The binder covers an arginine-rich loop, a short helix and a neighboring strand turn on the reductase component of p-hydroxyphenylacetate 3-hydroxylase from Pseudomonadota. It is an antibody Fv, and residues are numbered sequentially along each chain shown. All structures and changes in binding described here are computed, and none has been checked by experiment.

Target: MFEPSPERFRAALGRFATGVTIVTARAADGAPVGLTANSFNSVSLEPPLVLWSLALRSRALPVFESAAHYAIHVLGVTQQALAQRFASRQADRWAGVAWTPNADGVPLLPDCAAVFECRSRSRYVEGDHVILVAEVLRCRHDGTASPLLYHGGRFYTEHPL

Starting Fv: VH: QVQLVESGAEVKKPGSSVKVSCKASGGSSKTYTLSWVRQAPGRGLEWMGRFVALGGKTNYAQNFPGRVTITADKSTSTVYMELRSLTSDDTAVYYCARSDPGVSMGVWGQGTMVTVSS VL: AIRMTQSPSTLSASVGDRVTITCRASQTIDEELAWYQQKPGKAPKLLIYDADELHSGVPSRFSGSGSGTEFTLTISSLQPDDFATYYCQQDYDQLQLTFGQGTRLEIK

In silico complex, binder last:
């Protein structure tokens, strides 16, 4: 019998290929905040809802707990370096990063495969994470962008069958 | 600058229970986790469980099955730990400790001595 | 639960010495390790989190390193204030936090 130790469980989870996102918001002092996440999923078409989960230990938790708005960016294959930057412990993740605010003041990253501009809706603390459900206010996509994929701890892109 | 102040020392008989309080002052965050950690005389540190401020969830150490309950009163910024079915092995200092996101247990209460004797 | 084993259990050293304390985890815990200092009659004090991040107000003579299963706490030049007991603690499994058994640092 295979008990789900943290190590075994993470290894099994890594078999599920995902896209890669960066989620952005503004801190209370107006500073941009962002982090790389691969827990993004759809929830509902009507109303248009998405979810992602955030570790309770994340330094970004206070920002996302209080933010009324945030944006979720689905990354394209050319954005691997950006994904690594926003997953890193680097002190200034935003140095040299291009962005513009949206109507709600939320930082938007250019050249992404898709962008979801969100209003925070509900949250559910479970175990060591919080599930964050958002209503999508605006979204856009670039149908020519090859996706950045994450599988088995490595980055990939698509290869049609 | 968050500070944690615990309730005073207690002397208890075997078979009874004890409820220790931990009152926070300063700070306005809703995203912290508050742990309870005990230390028997001359012994190491033992994690007992935690309270997650966001959502009010609790989790307990496996080595205290069914004996620990952690509750909170938001109006007084106080977290409580109740340990039931006391034995002399439960004689220890009981600490509350706060972890903010991205940091381990950076703020500790002064400790509450609980003595269990007949 | 993830077992944390410190070595040595007791360490004798003199002021000015370079001191190293080791912590080993029973499985990989990535960098999810903290170090605490405790003096008799006092609450533990956080020194280092995430294996190598110095907590606010902690002197720079303290440093941490390691990842996976092996971690070290180093004091580059021991001061009189550093004689204490040191504990490592993993938070890789945030639902079952565990501490090492402690290392008592004594004056030689």
């Amino acid at each position: 019998m295979f008990e789900p130790s943290p190590e075994r469980f993470r290894a099994a989870l890594g078999r599920f290929a995902t896209g890669v996102t960066i989620v952005t918001a503004r801190a209370a002092d107006g500073a941009p905040v962002g982090l790389t996440a691969n827990s993004f999923n759809s929830v509902s078409l009507e109303p248009p809802l998405v979810l992602w989960s955030l570790a309770l230990r994340s330094r970004a938790l206070p920002v996302f707990e209080s933010a009324a708005h945030y944006a979720i960016h689905v990354l394209g294959v050319t954005q691997q370096a950006l994904a690594q930057r926003f997953a890193s412990r680097q002190a200034d993740r935003w140095a040299g990063v291009a962005w513009t605010p949206n109507a709600d003041g939320v930082p938007l990253l250019p050249d992404c495969a898709a962008v979801f501009e969100c209003r925070s809706r509900s949250r559910y603390v479970e175990g060591d994470h919080v599930i964050l459900v958002a209503e999508v206010l605006r979204c856009r996509h670039d149908g020519t962008a090859s996706p950045l994929l994450y599988h088995g701890g490595r980055f990939y892109t698509e290869h049609p069958l | 600058q968050v500070q944690l102040v615990e309730s005073g020392a207690e002397v208890k008989k075997p078979g009874s229970s004890v409820k220790v309080s931990c009152k926070a002052s300063g700070g306005s965050s809703k995203t912290y986790t508050l742990s309870w950690v005990r230390q028997a005389p001359g012994r190491g540190l033992e994690w007992m469980g935690r309270f997650v401020a966001l959502g009010g969830k609790t989790n307990y150490a496996q080595n205290f099955p069914g004996r620990v309950t952690i509750t909170a009163d938001k109006s007084t910024s106080t977290v409580y730990m109740e340990l039931r079915s006391l034995t002399s092995d439960d004689t220890a200092v009981y600490y509350c400790a706060r972890s903010d996101p991205g940091v381990s247990m950076g703020v500790w209460g002064q400790g509450t001595m609980v003595t269990v004797s007949s | 639960a993830i077992r944390m084993t410190q070595s040595p259990s007791t360490l004798s050293a003199s002021v000015g010495d370079r001191v190293t304390i080791t912590c080993r985890a029973s499985q990989t815990i990535d960098e999810e390790l903290a170090w605490y200092q405790q003096k008799p009659g006092k609450a533990p004090k956080l020194l280092i989190y995430d294996a190598d991040e110095l907590h606010s107000g902690v002197p720079s003579r303290f440093s941490g390193s390691g990842s996976g299963t092996e971690f070290t706490l180093t004091i580059s030049s021991l001061q009189p204030d550093d004689f204490a007991t040191y504990y490592c603690q993993q938070d890789y499994d945030q639902l079952q936090l565990t501490f090492g058994q402690g290392t008592r640092l004594e004056i030689k």

The heavy chain lies over the target's helix at Leu61, Pro62 and Glu65 and its strand turn from Val125 to Val130. The light chain faces the target's Pro6, Arg10 and Arg89, and both chains meet its loop from Leu56 to Arg59. Each trial is compared with the parent sequence, the best design up to that point.

## Trial 1: light 52

Light D52N replaces a CDR-L2 aspartate that forms a salt bridge with target Arg89. Predicted affinity is essentially unchanged, and the parent sequence stays. Asn52 hydrogen-bonds to the same arginine, so a neutral polar partner appears sufficient.

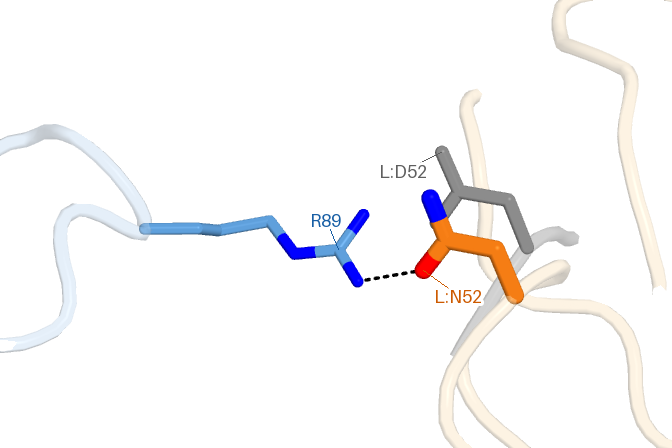
Light D52N beside Arg89, with the old side chain gray, the new one orange and the target blue. Throughout, dashed lines are the polar contacts of just the one model drawn; some don't hold up in repeat predictions, and the text doesn't count them.

## Trial 2: heavy 54, 57 and 101

Heavy L54Y, K57Y and P101N come together. Leu54 touches target Leu61, Glu65, Val125 and Val130; Lys57 bonds to the Val125 backbone and pairs with Glu126; Pro101 rests against Leu61 and Pro62.

The combination is computed to be strongly unfavorable and is dropped. Tyr54 adds target Leu56 to its contacts, Tyr57 touches only Gly127, and Asn101 bonds to the Leu56 and Ser58 backbones. Heavy Arg50 also releases target Gly127. Lost anchoring at the strand turn may be responsible, but no single replacement can be blamed.

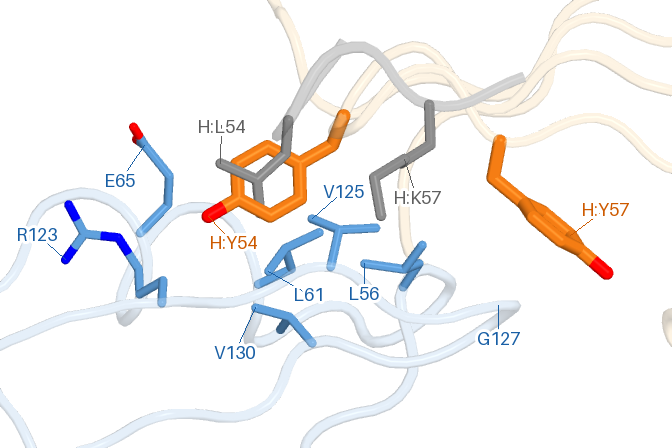
Heavy L54Y and K57Y near target Leu56, Leu61, Val125 and Gly127.

## Trial 3: light 32

In CDR-L1, light E32Y replaces a glutamate that lies along target Arg57 and forms a salt bridge with it. This is predicted to improve binding and becomes the parent sequence. Tyr32 keeps the packing without the charge pair. An aromatic face suits arginine's flat, charged end and may cost less to remove from water than a carboxylate.

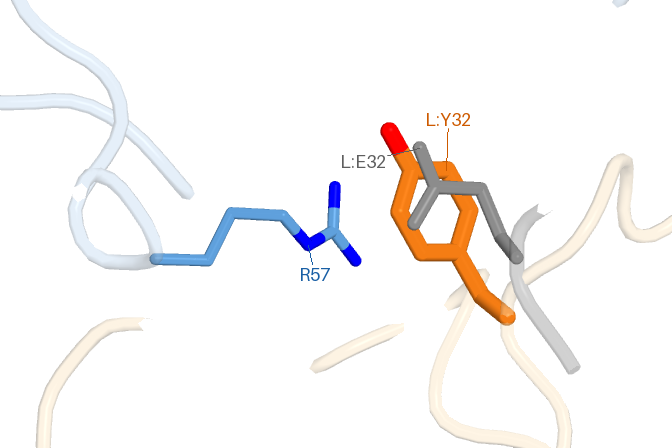
Light E32Y beside target Arg57.

## Trial 4: heavy 50

Heavy Arg50, in CDR-H2, hydrogen-bonds to the backbone of target Gly127. With R50Y, predicted affinity falls, so arginine is retained. Tyr50 finds no lasting partner, and light Asp30 loses its salt bridge to target Arg10. The rigid ring probably cannot place a donor where the long, flexible arginine does.

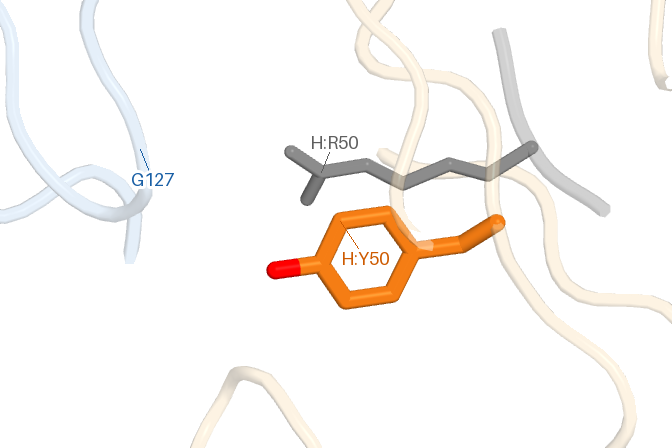
Heavy R50Y near target Gly127.

## Trial 5: heavy 54

Heavy L54G removes a CDR-H2 side chain that now rests against target Arg123, Val125 and Val130. The variant is expected to be a much weaker binder and is discarded. Gly54 makes a backbone hydrogen bond to Arg123, and CDR-H1 gains bonds to target Glu65, but heavy Lys57 loses its bond to Val125. The new polar contacts apparently cannot make up for uncovering the valines.

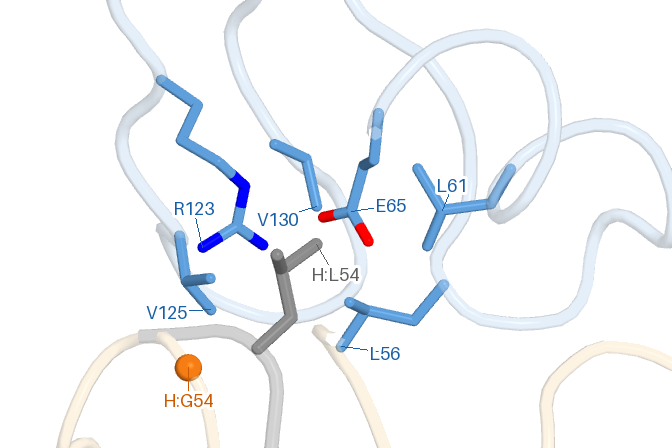
Heavy L54G near target Arg123, Val125 and Val130.

## Trial 6: heavy 33

Heavy T33I alters a CDR-H1 residue with no persistent target contact. Predicted affinity rises, and the replacement is carried forward. Ile33 has no steady partner on the target either, although light Leu95 now touches target Gly127. Better packing within the Fv is possible, but the contacts do not establish a cause.

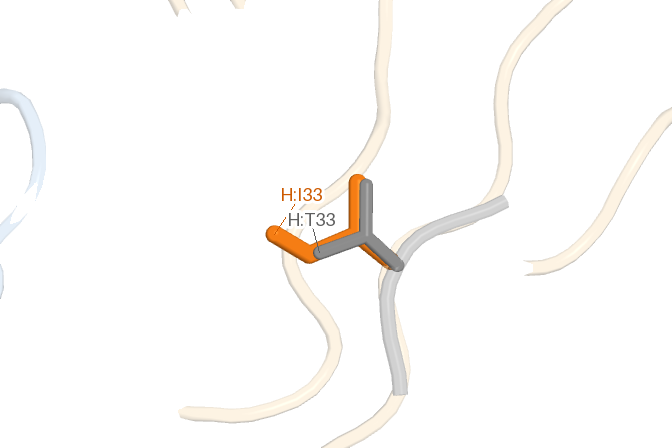
Heavy T33I, with no target residue near enough to show.

## Trial 7: heavy 31

Heavy Thr31, also in CDR-H1, meets target Leu61 and Glu65. T31Y leaves predicted binding about level, and the parent sequence stands. Tyr31 extends to Pro62 and hydrogen-bonds to Glu65, which also pairs with heavy Lys30. These gains may be offset as heavy Leu54 leaves target Arg123 and light Leu95 leaves Gly127.

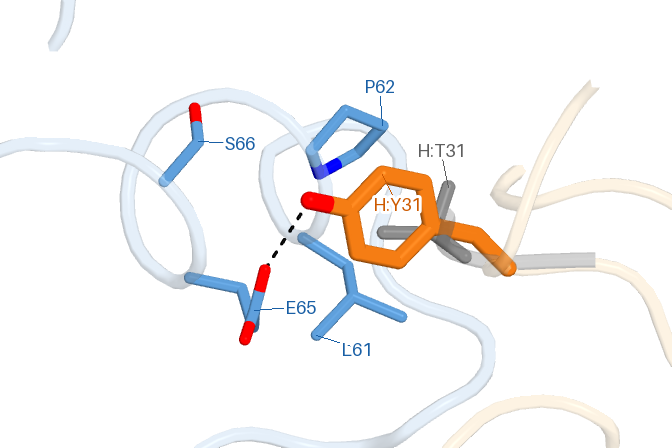
Heavy T31Y beside target Leu61, Pro62 and Glu65.

## Trial 8: heavy 33 and 103, light 32

Heavy I33T and light Y32E restore the starting residues, while heavy V103T changes CDR-H3. Ile33 has no regular target contact, Tyr32 lies against target Arg57, and Val103 only grazes Arg59.

The set is predicted to impair binding and is not kept. Glu32 regains its salt bridge, while neither threonine holds the target. The result agrees with trials 3 and 6, though the share due to V103T is unknown.

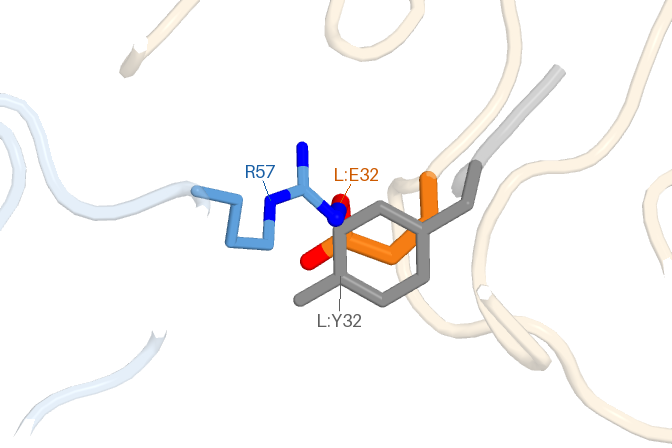
Light Y32E beside target Arg57.

## Trial 9: heavy 54

Heavy L54V shortens the leucine, here touching target Leu61, Arg123, Val125 and Val130. The change is computed to be unfavorable, and leucine stays. Val54 reaches only Val125. Together with the larger predicted loss for glycine, this suggests that the patch needs a nonpolar side chain long enough to span it.

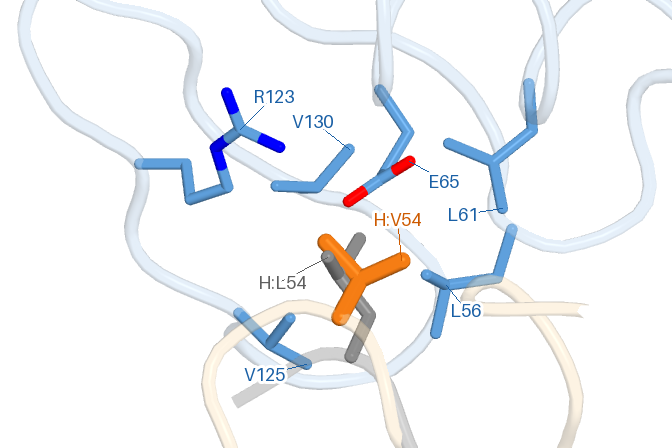
Heavy L54V near target Leu61, Arg123, Val125 and Val130.

## Trial 10: heavy 102, light 30 and 53

Heavy G102R is combined with light D30N and E53N. The backbone of Gly102, in CDR-H3, bonds to target Arg57 and Arg59, while Asp30 and Glu53 pair with target Arg10 and Arg89, respectively.

Predicted affinity falls sharply, and the variant is set aside. Arg102 lies along the target loop and bonds to the Arg59 backbone, but brings like charges together. Both light-chain salt bridges disappear. Every replacement makes the binder more positive opposite target arginines, a plausible shared cause.

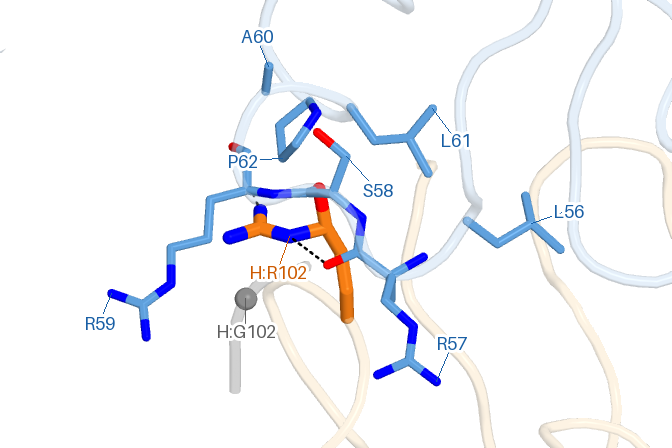
Heavy G102R beside target Arg57, Ser58 and Arg59, with the old binder overlaid on the new pose.

## Trial 11: heavy 99

Heavy S99A removes a hydroxyl from a CDR-H3 residue that does not engage the target. The replacement is computed to be neutral and is not adopted. Ala99 also makes no steady contact, so the hydroxyl seems to matter little.

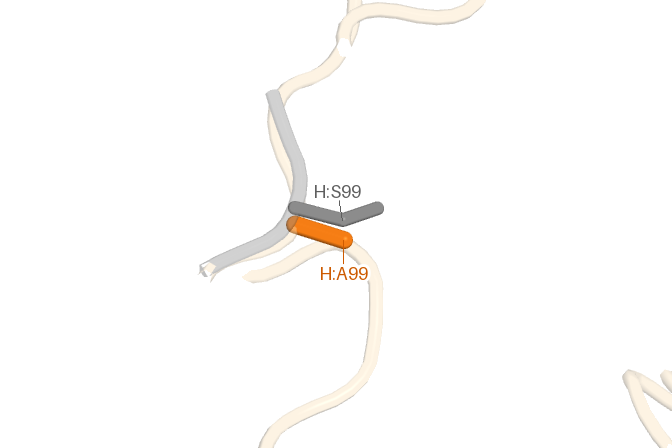
Heavy S99A, with no target residue within drawing range.

## Trial 12: heavy 31, light 93 and 96

Heavy T31Y returns, accompanied by light D93I and Q96N in CDR-L3. Thr31 touches target Leu61 and Glu65; neither light residue has a lasting contact in the parent sequence.

This variant is expected to be a stronger binder and becomes the parent sequence. Tyr31 repeats its contacts from trial 7, Ile93 settles against target Pro6, and light Tyr92 gains a backbone bond to Arg57. Asn96 stays unengaged. Since T31Y alone is neutral, the gain seems to require at least one light replacement. Isoleucine's nonpolar fit to proline is a candidate, but is never tested separately.

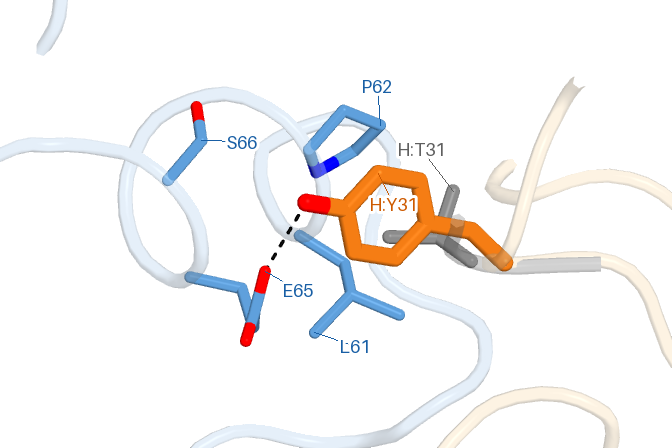
Heavy T31Y against target Leu61, Pro62 and Glu65.

## Trial 13: heavy 101

Heavy P101W replaces the CDR-H3 proline resting on target Leu61 and Pro62. It is predicted to impair binding severely, so proline remains. Trp101 touches Arg59 and Pro62, while the backbone bonds from heavy Gly102 to Arg59 and light Tyr92 to Arg57 are lost. Proline probably holds the loop in shape, which would also fit the result with asparagine in trial 2.

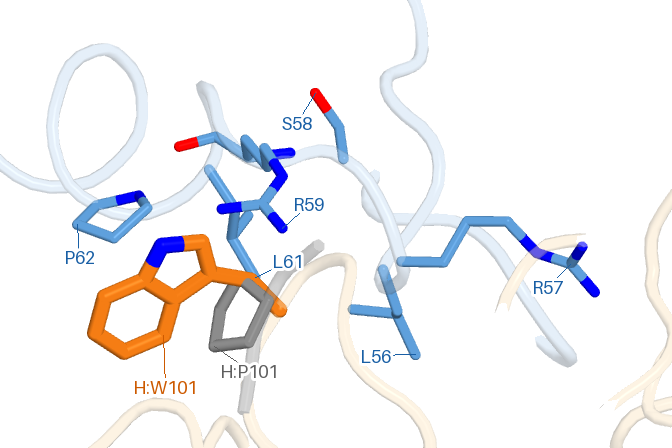
Heavy P101W near target Arg59, Leu61 and Pro62.

## Trial 14: heavy 31

Heavy Y31R replaces the tyrosine that covers target Leu61 and Pro62 and bonds to Glu65. Predicted affinity falls steeply, and tyrosine is kept. Arg31 touches the same residues and forms a salt bridge with Glu65, but heavy Lys30 loses its own. The exchange may simply crowd positive charge over a partly nonpolar patch that accepts neutral threonine or tyrosine.

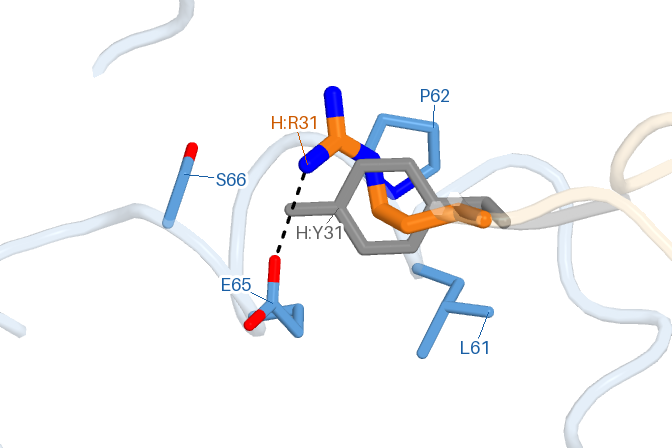
Heavy Y31R beside target Leu61, Pro62 and Glu65.

## Trial 15: heavy 102, light 32 and 94

Heavy G102Y accompanies light Y32W and Q94D. All three old residues meet target Arg57; Gly102 also bonds to Arg59, and Gln94 touches Asp128.

The combination is computed to be highly unfavorable and is abandoned. No reliable binding arrangement emerges, so new contacts cannot be assigned. Larger rings might crowd Arg57, and Asp94 might repel Asp128, but both ideas are conjecture.

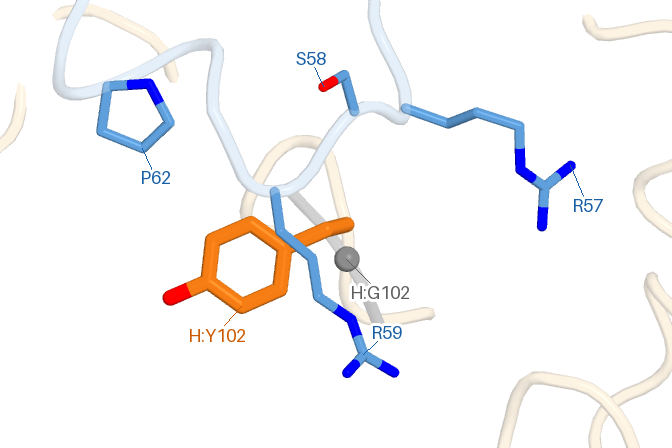
Heavy G102Y near target Arg57, Ser58 and Arg59.

## Trial 16: light 53

Light E53T replaces the CDR-L2 glutamate paired with target Arg89. Predicted affinity holds roughly steady, leaving the parent sequence in place. Thr53 hydrogen-bonds to Arg89. As in trial 1, one acid seems dispensable when a polar contact and the neighboring acid remain.

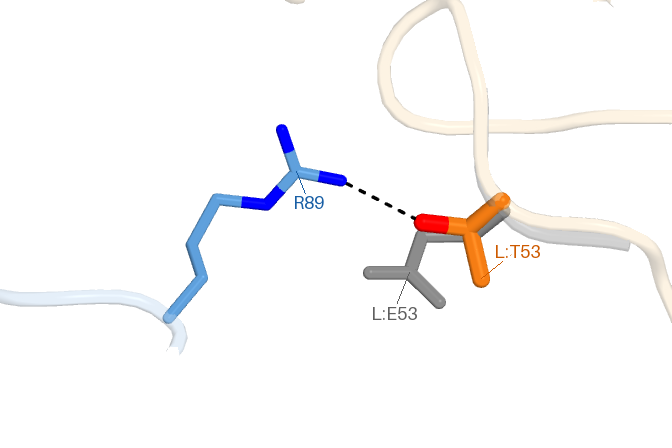
Light E53T beside target Arg89.

## The design and its interface

The best design is that of trial 12, carrying heavy T31Y and T33I and light E32Y, D93I and Q96N. It is expected to be a much stronger binder than the starting Fv, and its interface is modelled with confidence.

Final Fv: VH: QVQLVESGAEVKKPGSSVKVSCKASGGSSKYYILSWVRQAPGRGLEWMGRFVALGGKTNYAQNFPGRVTITADKSTSTVYMELRSLTSDDTAVYYCARSDPGVSMGVWGQGTMVTVSS VL: AIRMTQSPSTLSASVGDRVTITCRASQTIDEYLAWYQQKPGKAPKLLIYDADELHSGVPSRFSGSGSGTEFTLTISSLQPDDFATYYCQQDYIQLNLTFGQGTRLEIK

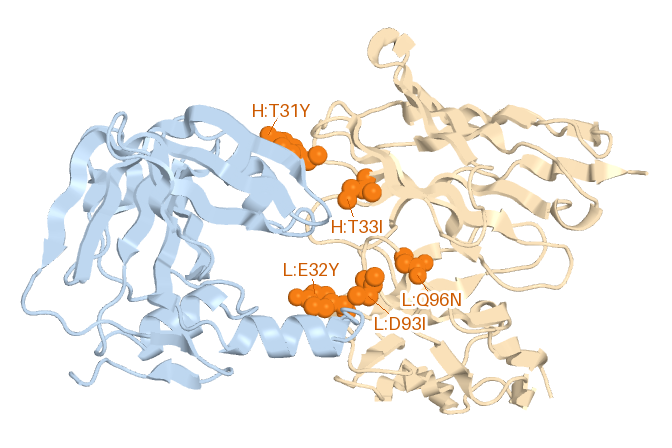
The final complex, with the target pale blue, the binder pale orange and side chains that differ from the start as orange spheres.

At the target's Arg57 loop, the predictions favor tyrosine over glutamate at light 32, with proline at heavy 101 and glycine at heavy 102, although that glycine is only tested alongside other replacements. At the strand turn, they favor leucine at heavy 54 over the valines and arginine at heavy 50 for the Gly127 backbone, with heavy Lys57 retained beside Glu126. The target's helix accepts a neutral threonine or tyrosine at heavy 31. Isoleucine is preferred at heavy 33 and may help at light 93, against target Pro6. Light Asp30 remains paired with target Arg10, while Arg89 tolerates a neutral polar residue at either light 52 or 53.

The predictions argue against shortening heavy Leu54, putting bulky side chains at heavy 101 or 102, and adding positive charge at heavy 31 or opposite the target's arginines.